The target was a DNA recombination and repair protein Rad51-like C-terminal domain-containing protein from Chloroflexota.

Target sequence: MDGSLQLSPRQLHLVLAPHRAQRQMMTVLTARLAVTGQVRLVDAGNCFDGYGLARQLRQQTSYWQAALERVSVARAFTCYQVETLLTESVSGFSPVLVLNLLDTFYDENVKLSERLRLLEVSLAELRRLCRAASVAVSASLPARGQPGELLEILAGAAGQVWSFEEPQPAEPLRLF

Starting minibinder sequence: MLEETLAYLFFMARNMGKDPLAREANEEEFIEILEKLKEGKELTEEEKEKIYKEIEKYNASEEFKEAVREIVER

All structures and binding changes described here were computed predictions, not measurements.

When L21F and I71V were introduced into the starting design, predicted binding improved. In the binder's loop, L21 had touched only target F77, whereas phenylalanine also reached Q81, T84 and L85. Binder D19 gained contacts with target A74 and the R75 backbone. Binder position 71 made no lasting contact with either side chain, so the broader aromatic packing was the likelier cause, although it was not isolated. Both mutations were carried forward.

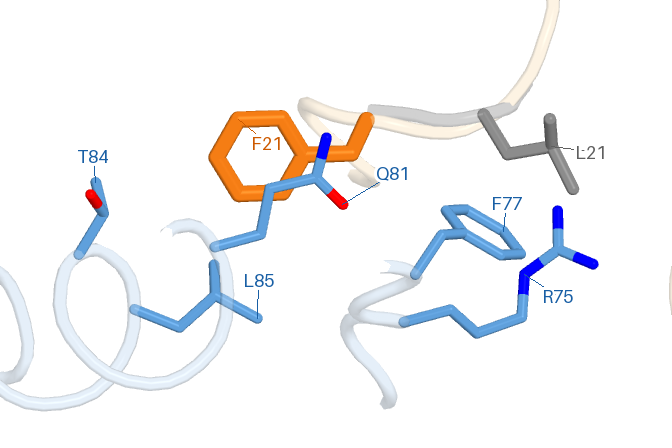
L21F near target F77, Q81, T84 and L85, with the old side chain overlaid in gray, the new in orange and target residues in blue. Here and below, any dashes link polar atoms that lie close in one sampled model; the text goes by what most predictions agree on, which may be fewer bonds.

The predicted interface of the N15V/A22W mutant was far worse than that of the best design so far. Valine could not reproduce the side-chain hydrogen bond from binder N15 to the target's V73 backbone, and tryptophan may have been too large where A22 had grazed target R75 and F77. No reliable pose emerged to distinguish these explanations.

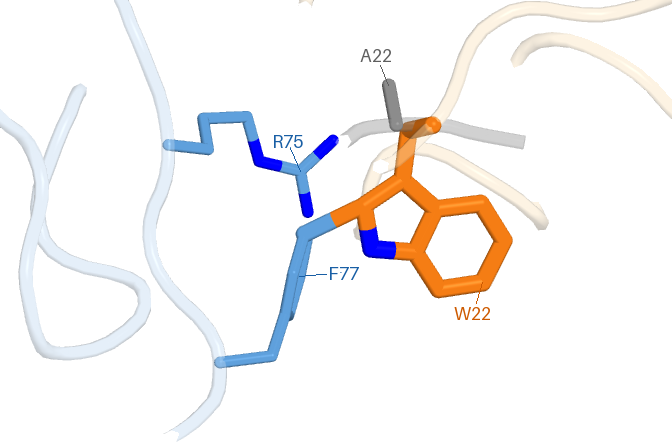
A22W beside target R75 and F77.

The modelled grip of the D19N/F64Y mutant loosened greatly. Asparagine kept the contacts with target A74 and the R75 backbone but, being neutral, lost the R75 salt bridge. Tyrosine lay against target Y51 as phenylalanine had, while binder R14 lost its salt bridge to target E69. The two missing charge pairs offered a plausible explanation.

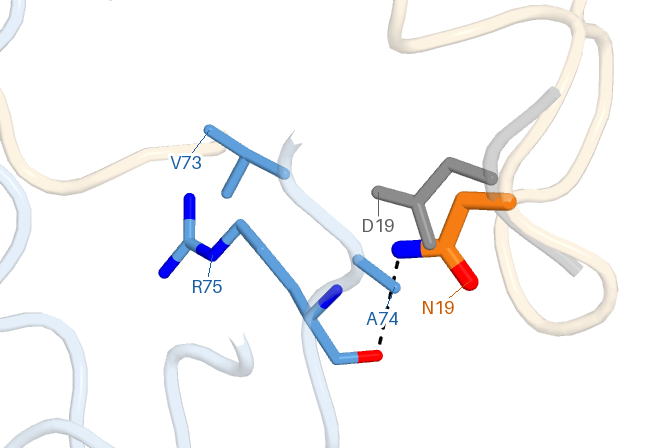
D19N with target V73, A74 and R75.

For predicted binding, D19Y with A67H was strongly detrimental. The pair removed the carboxylate facing target R75 and enlarged a small side chain resting on target Y51. Lost charge or crowding could have been responsible, but the binder could not be placed with confidence.

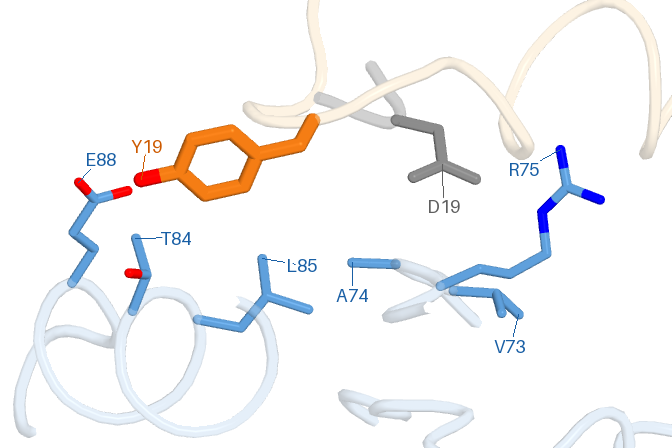
D19Y laid onto the earlier pose, near target V73, A74, R75 and L85.

When E3Q and F21L entered the best design so far, predicted binding declined sharply. Glutamine still lay against target R58 and W64, but a hydrogen bond replaced the salt bridge to R58. Leucine made no stable contact where phenylalanine had spanned target F77, Q81, T84 and L85. Either loss could have mattered.

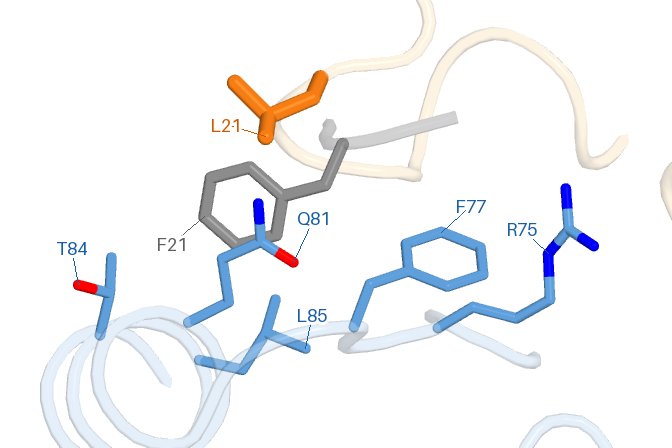
F21L beside target F77, Q81, T84 and L85.

The computed interface for A7S with F64P was much poorer than that of the best design so far. Serine stayed on target W64 and added a hydrogen bond to Q65, and proline still touched target Y51. However, binder E4 lost target Y51 and A54, and binder Y8 lost target F48. Proline may have distorted the fourth helix, or polar serine may have suited the tryptophan surface less well.

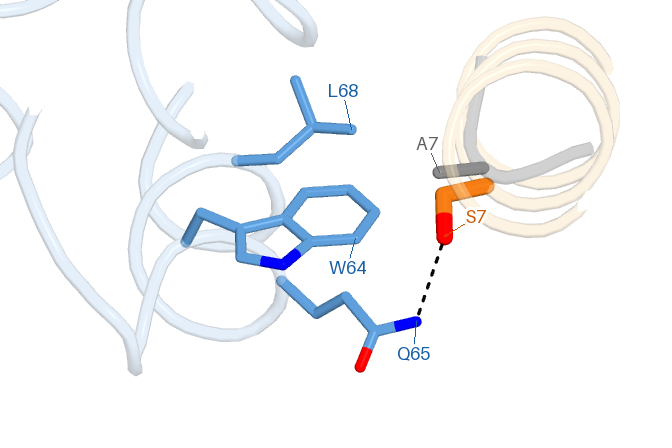
A7S with target W64, Q65 and L68.

The predicted hold of the D19V/N59H mutant weakened markedly. Valine lay against target R75 and F77 without aspartate's salt bridge or hydrogen bond, while histidine remained on target N46. Binder F21 also lost target L85, and the binder's K57 backbone lost its bond to target R75. Nonpolar packing appeared a poor substitute for these polar links.

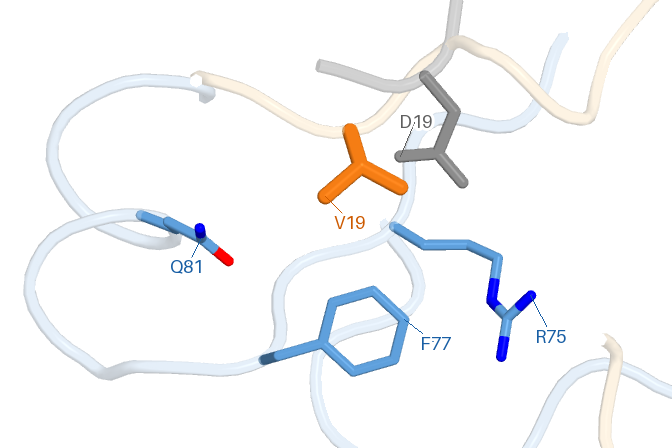
D19V near target R75, F77 and Q81, with the old binder laid onto the new pose.

As far as predicted binding went, A7W, Y8F and E63W together were highly detrimental. They put a bulky ring where alanine had met target W64, removed the hydroxyl from a tyrosine lying on target F48, G50 and Y51, and eliminated the charge paired with target R55. The resulting pose was too uncertain to interpret.

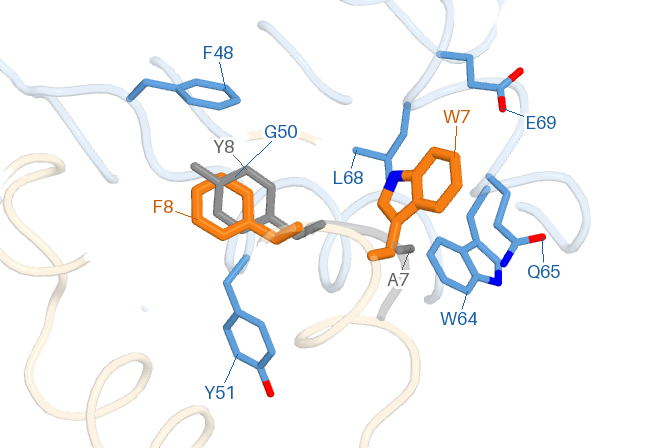
Y8F and A7W among target F48, G50, Y51, W64 and L68.

With N15Q and F64A introduced, predicted binding improved. Glutamine only brushed target V73, whose backbone asparagine had hydrogen-bonded, and alanine kept contact with target Y51 without a ring. In the binder's loop, D19 shifted its packing from target A74 to R75, and binder P20 took up A74. Binder E4 and Y8 lost target Y51 and F48, respectively. These mixed changes did not clearly explain the gain. Both mutations were retained.

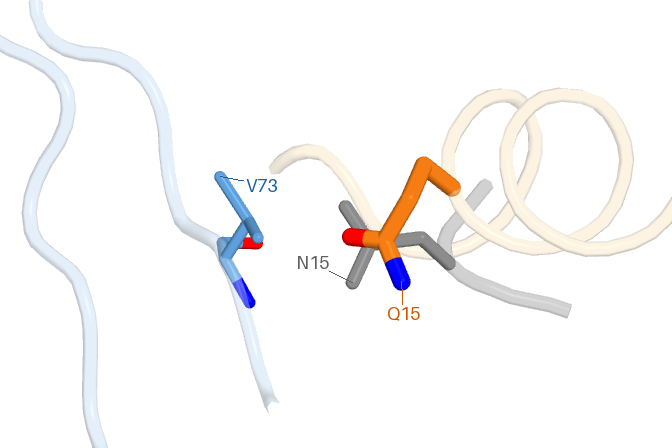
N15Q next to target V73.

The modelled interface of the Y8H/F21E/E63Q mutant fell far below that of the best design so far. The ring lying on target G50 and Y51 became smaller and more polar, a charge replaced the phenylalanine against target F77 and L85, and the partner of target R55 was neutralized. Without a dependable pose, their roles remained unresolved.

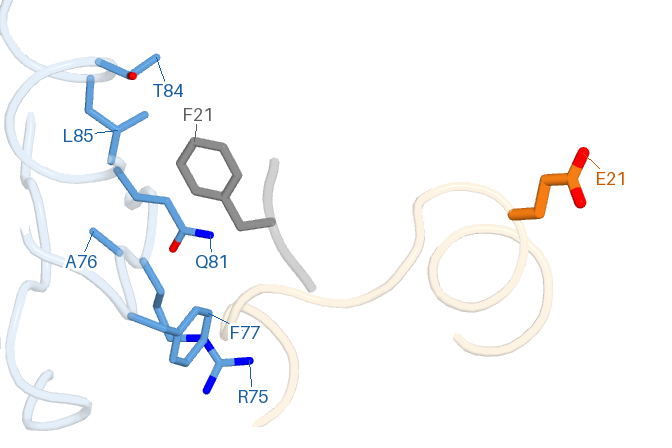
F21E laid onto the earlier pose, near target F77, Q81, T84 and L85.

The predicted grip of the D19Y/K57R mutant loosened. Tyrosine rested on target V73 and A74, abandoning aspartate's salt bridge and hydrogen bond to R75. The backbone bond from binder position 57 moved from target N46 to R75; binder P20 gained target L85, and binder A22 lost target F77. The new packing apparently did not repay the lost charge pair.

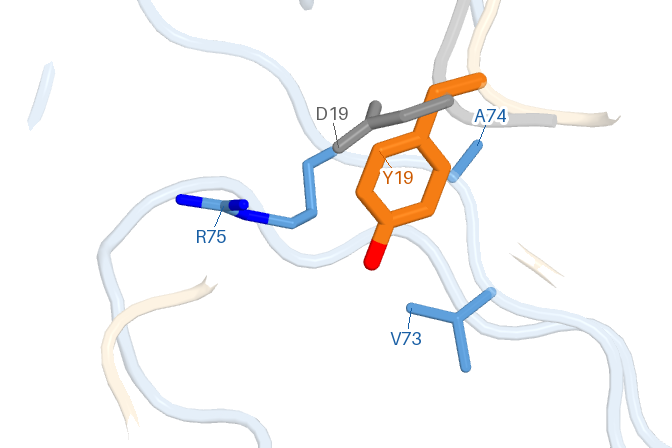
D19Y with target V73, A74 and R75.

For predicted binding, K50E with N59G was roughly neutral. Binder position 50 had no persistent contact before or after. Binder N59 had hydrogen-bonded to target R23 and N46, which glycine merely skimmed, and binder D19 lost its bond to the target's R75 backbone. These bonds therefore seemed dispensable here. Neither mutation was kept.

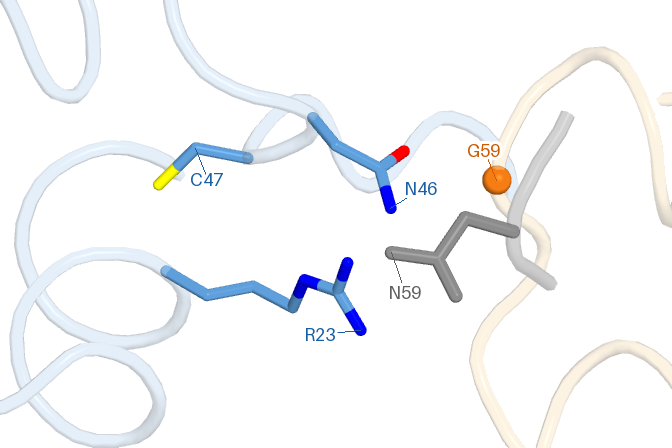
N59G beside target R23, N46 and C47.

When F21E and N59G were introduced together, predicted binding declined steeply. Glutamate held none of phenylalanine's contacts, and glycine again made only glancing ones. Binder D19 lost its packing and hydrogen bond with target R75, and binder P20 left target A74. Because N59G had just been tolerated, F21E was the probable cause, presumably because a carboxylate was costly to bury against target F77 and L85.

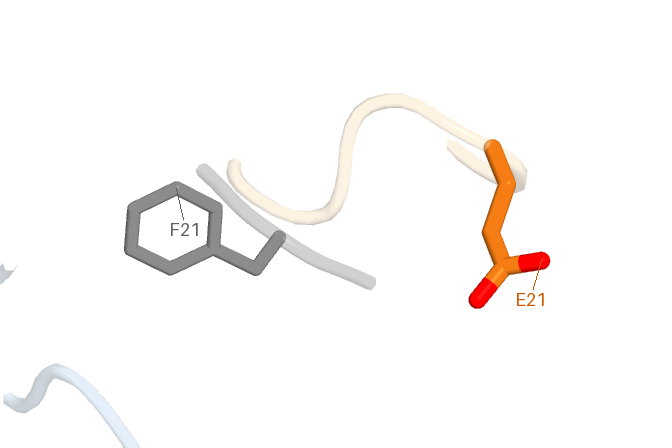
F21E with the old binder laid onto the new pose and no target residue near enough to draw.

The predicted interface for E3L with F11M was far weaker than that of the best design so far. Leucine touched target R58 and W64 but could not form the R58 salt bridge. Methionine retained target F48, L68 and V71 but lost V73, perhaps filling this hydrophobic site less well than a flat ring. Binder Q15 gained packing on target V73, while binder D19 lost its packing and hydrogen bond with target R75.

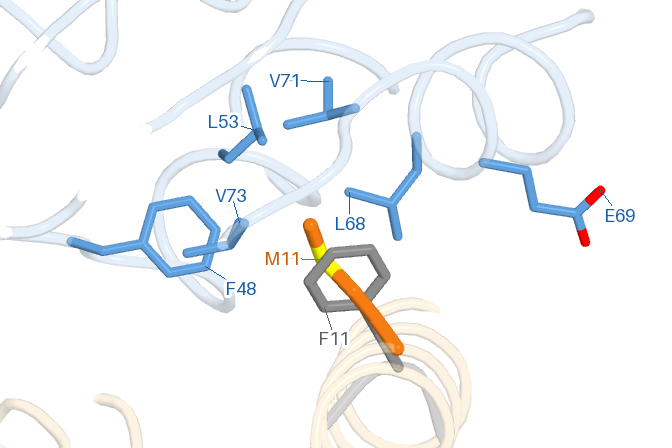
F11M among target F48, L68, V71 and V73.

The modelled grip of the T5V/M12L/E27T mutant tightened. Valine settled against target Y51, which threonine had scarcely reached, and binder P20 gained target L85. Exchanging a hydroxyl for a methyl plausibly suited the aromatic surface. Binder positions 12 and 27 made no sustained target contact but could have acted through the fold, so credit could not be assigned. All three were carried forward.

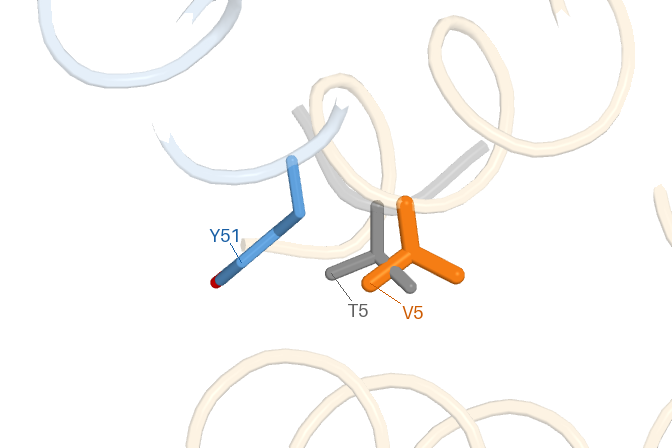
T5V next to target Y51.

In terms of expected binding, E4S with E63Y was severely detrimental. Serine kept target Y51 and hydrogen-bonded to R58, but lost glutamate's packing along A54, R55 and R58. Tyrosine exchanged the salt bridge to target R55 for a hydrogen bond, and the binder's loop also shed contacts. Removing two acids probably made a poorer match for this arginine-bearing target helix.

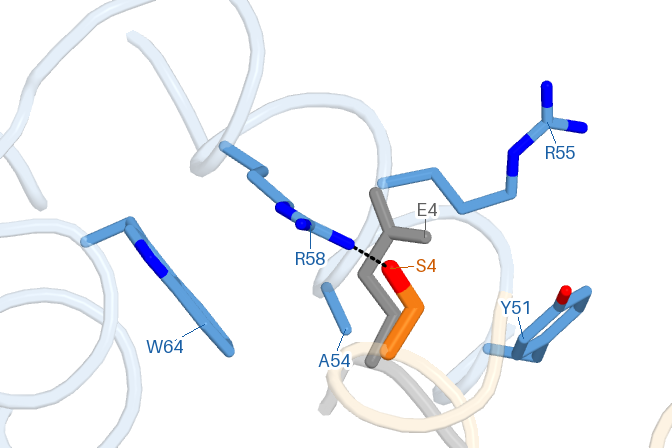
E4S with target Y51, A54, R55 and R58.

When F11Y, D19H and N59R were introduced, predicted binding fell substantially. Tyrosine preserved phenylalanine's contacts and added a hydrogen bond to the target's V71 backbone. Histidine touched target A74, R75 and L85 but lost the salt bridge, while the new arginine brought a like charge close to R75. Binder Q15 and P20 lost contacts as M16 gained others. Unfavorable electrostatics around target R75 was a reasonable, though unisolated, explanation.

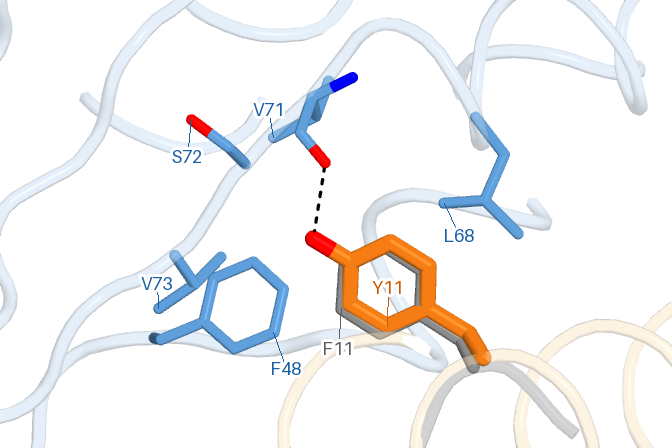
F11Y among target F48, L68, V71 and V73.

The best design overall carried T5V, M12L, N15Q, L21F, E27T, F64A and I71V. It had a confidently modelled interface and was predicted to bind far better than the start.

Final sequence: MLEEVLAYLFFLARQMGKDPFAREANTEEFIEILEKLKEGKELTEEEKEKIYKEIEKYNASEEAKEAVREVVER

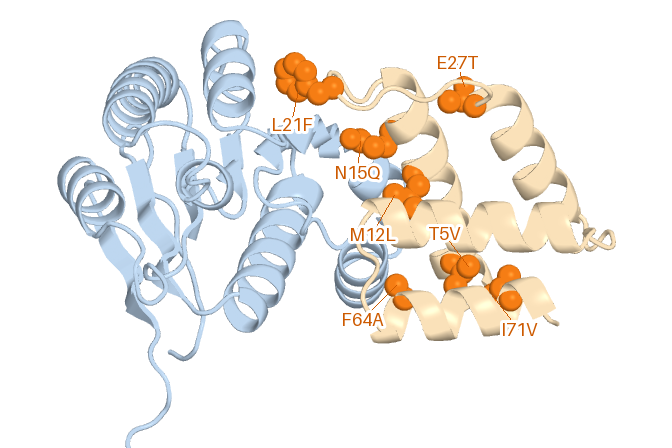
The final complex, with the target pale blue, the binder pale orange and mutated side chains as orange spheres.

Because mutations always came in groups, the preferences of individual positions remained inferences. The predictions favored two phenylalanines on the binder: F21 against target F77, Q81, T84 and L85, the best-supported choice, and F11 against target F48, L68, V71 and V73. They also favored acids facing the target's arginines, with binder D19 at R75 and binder E3, E4 and E63 along R55 and R58. Around target Y51, the preferred design combined binder Y8 with small nonpolar V5, A64 and A67, and it kept binder A7 against target W64. The side chain of binder N59 appeared less important.

The predictions disfavored combinations that removed those acids, put glutamate or leucine at binder position 21, or brought positive charge near target R75. Bulky replacements for binder A7, A22 or A67, and proline at binder position 64, likewise occurred only in mutants predicted to bind much more weakly.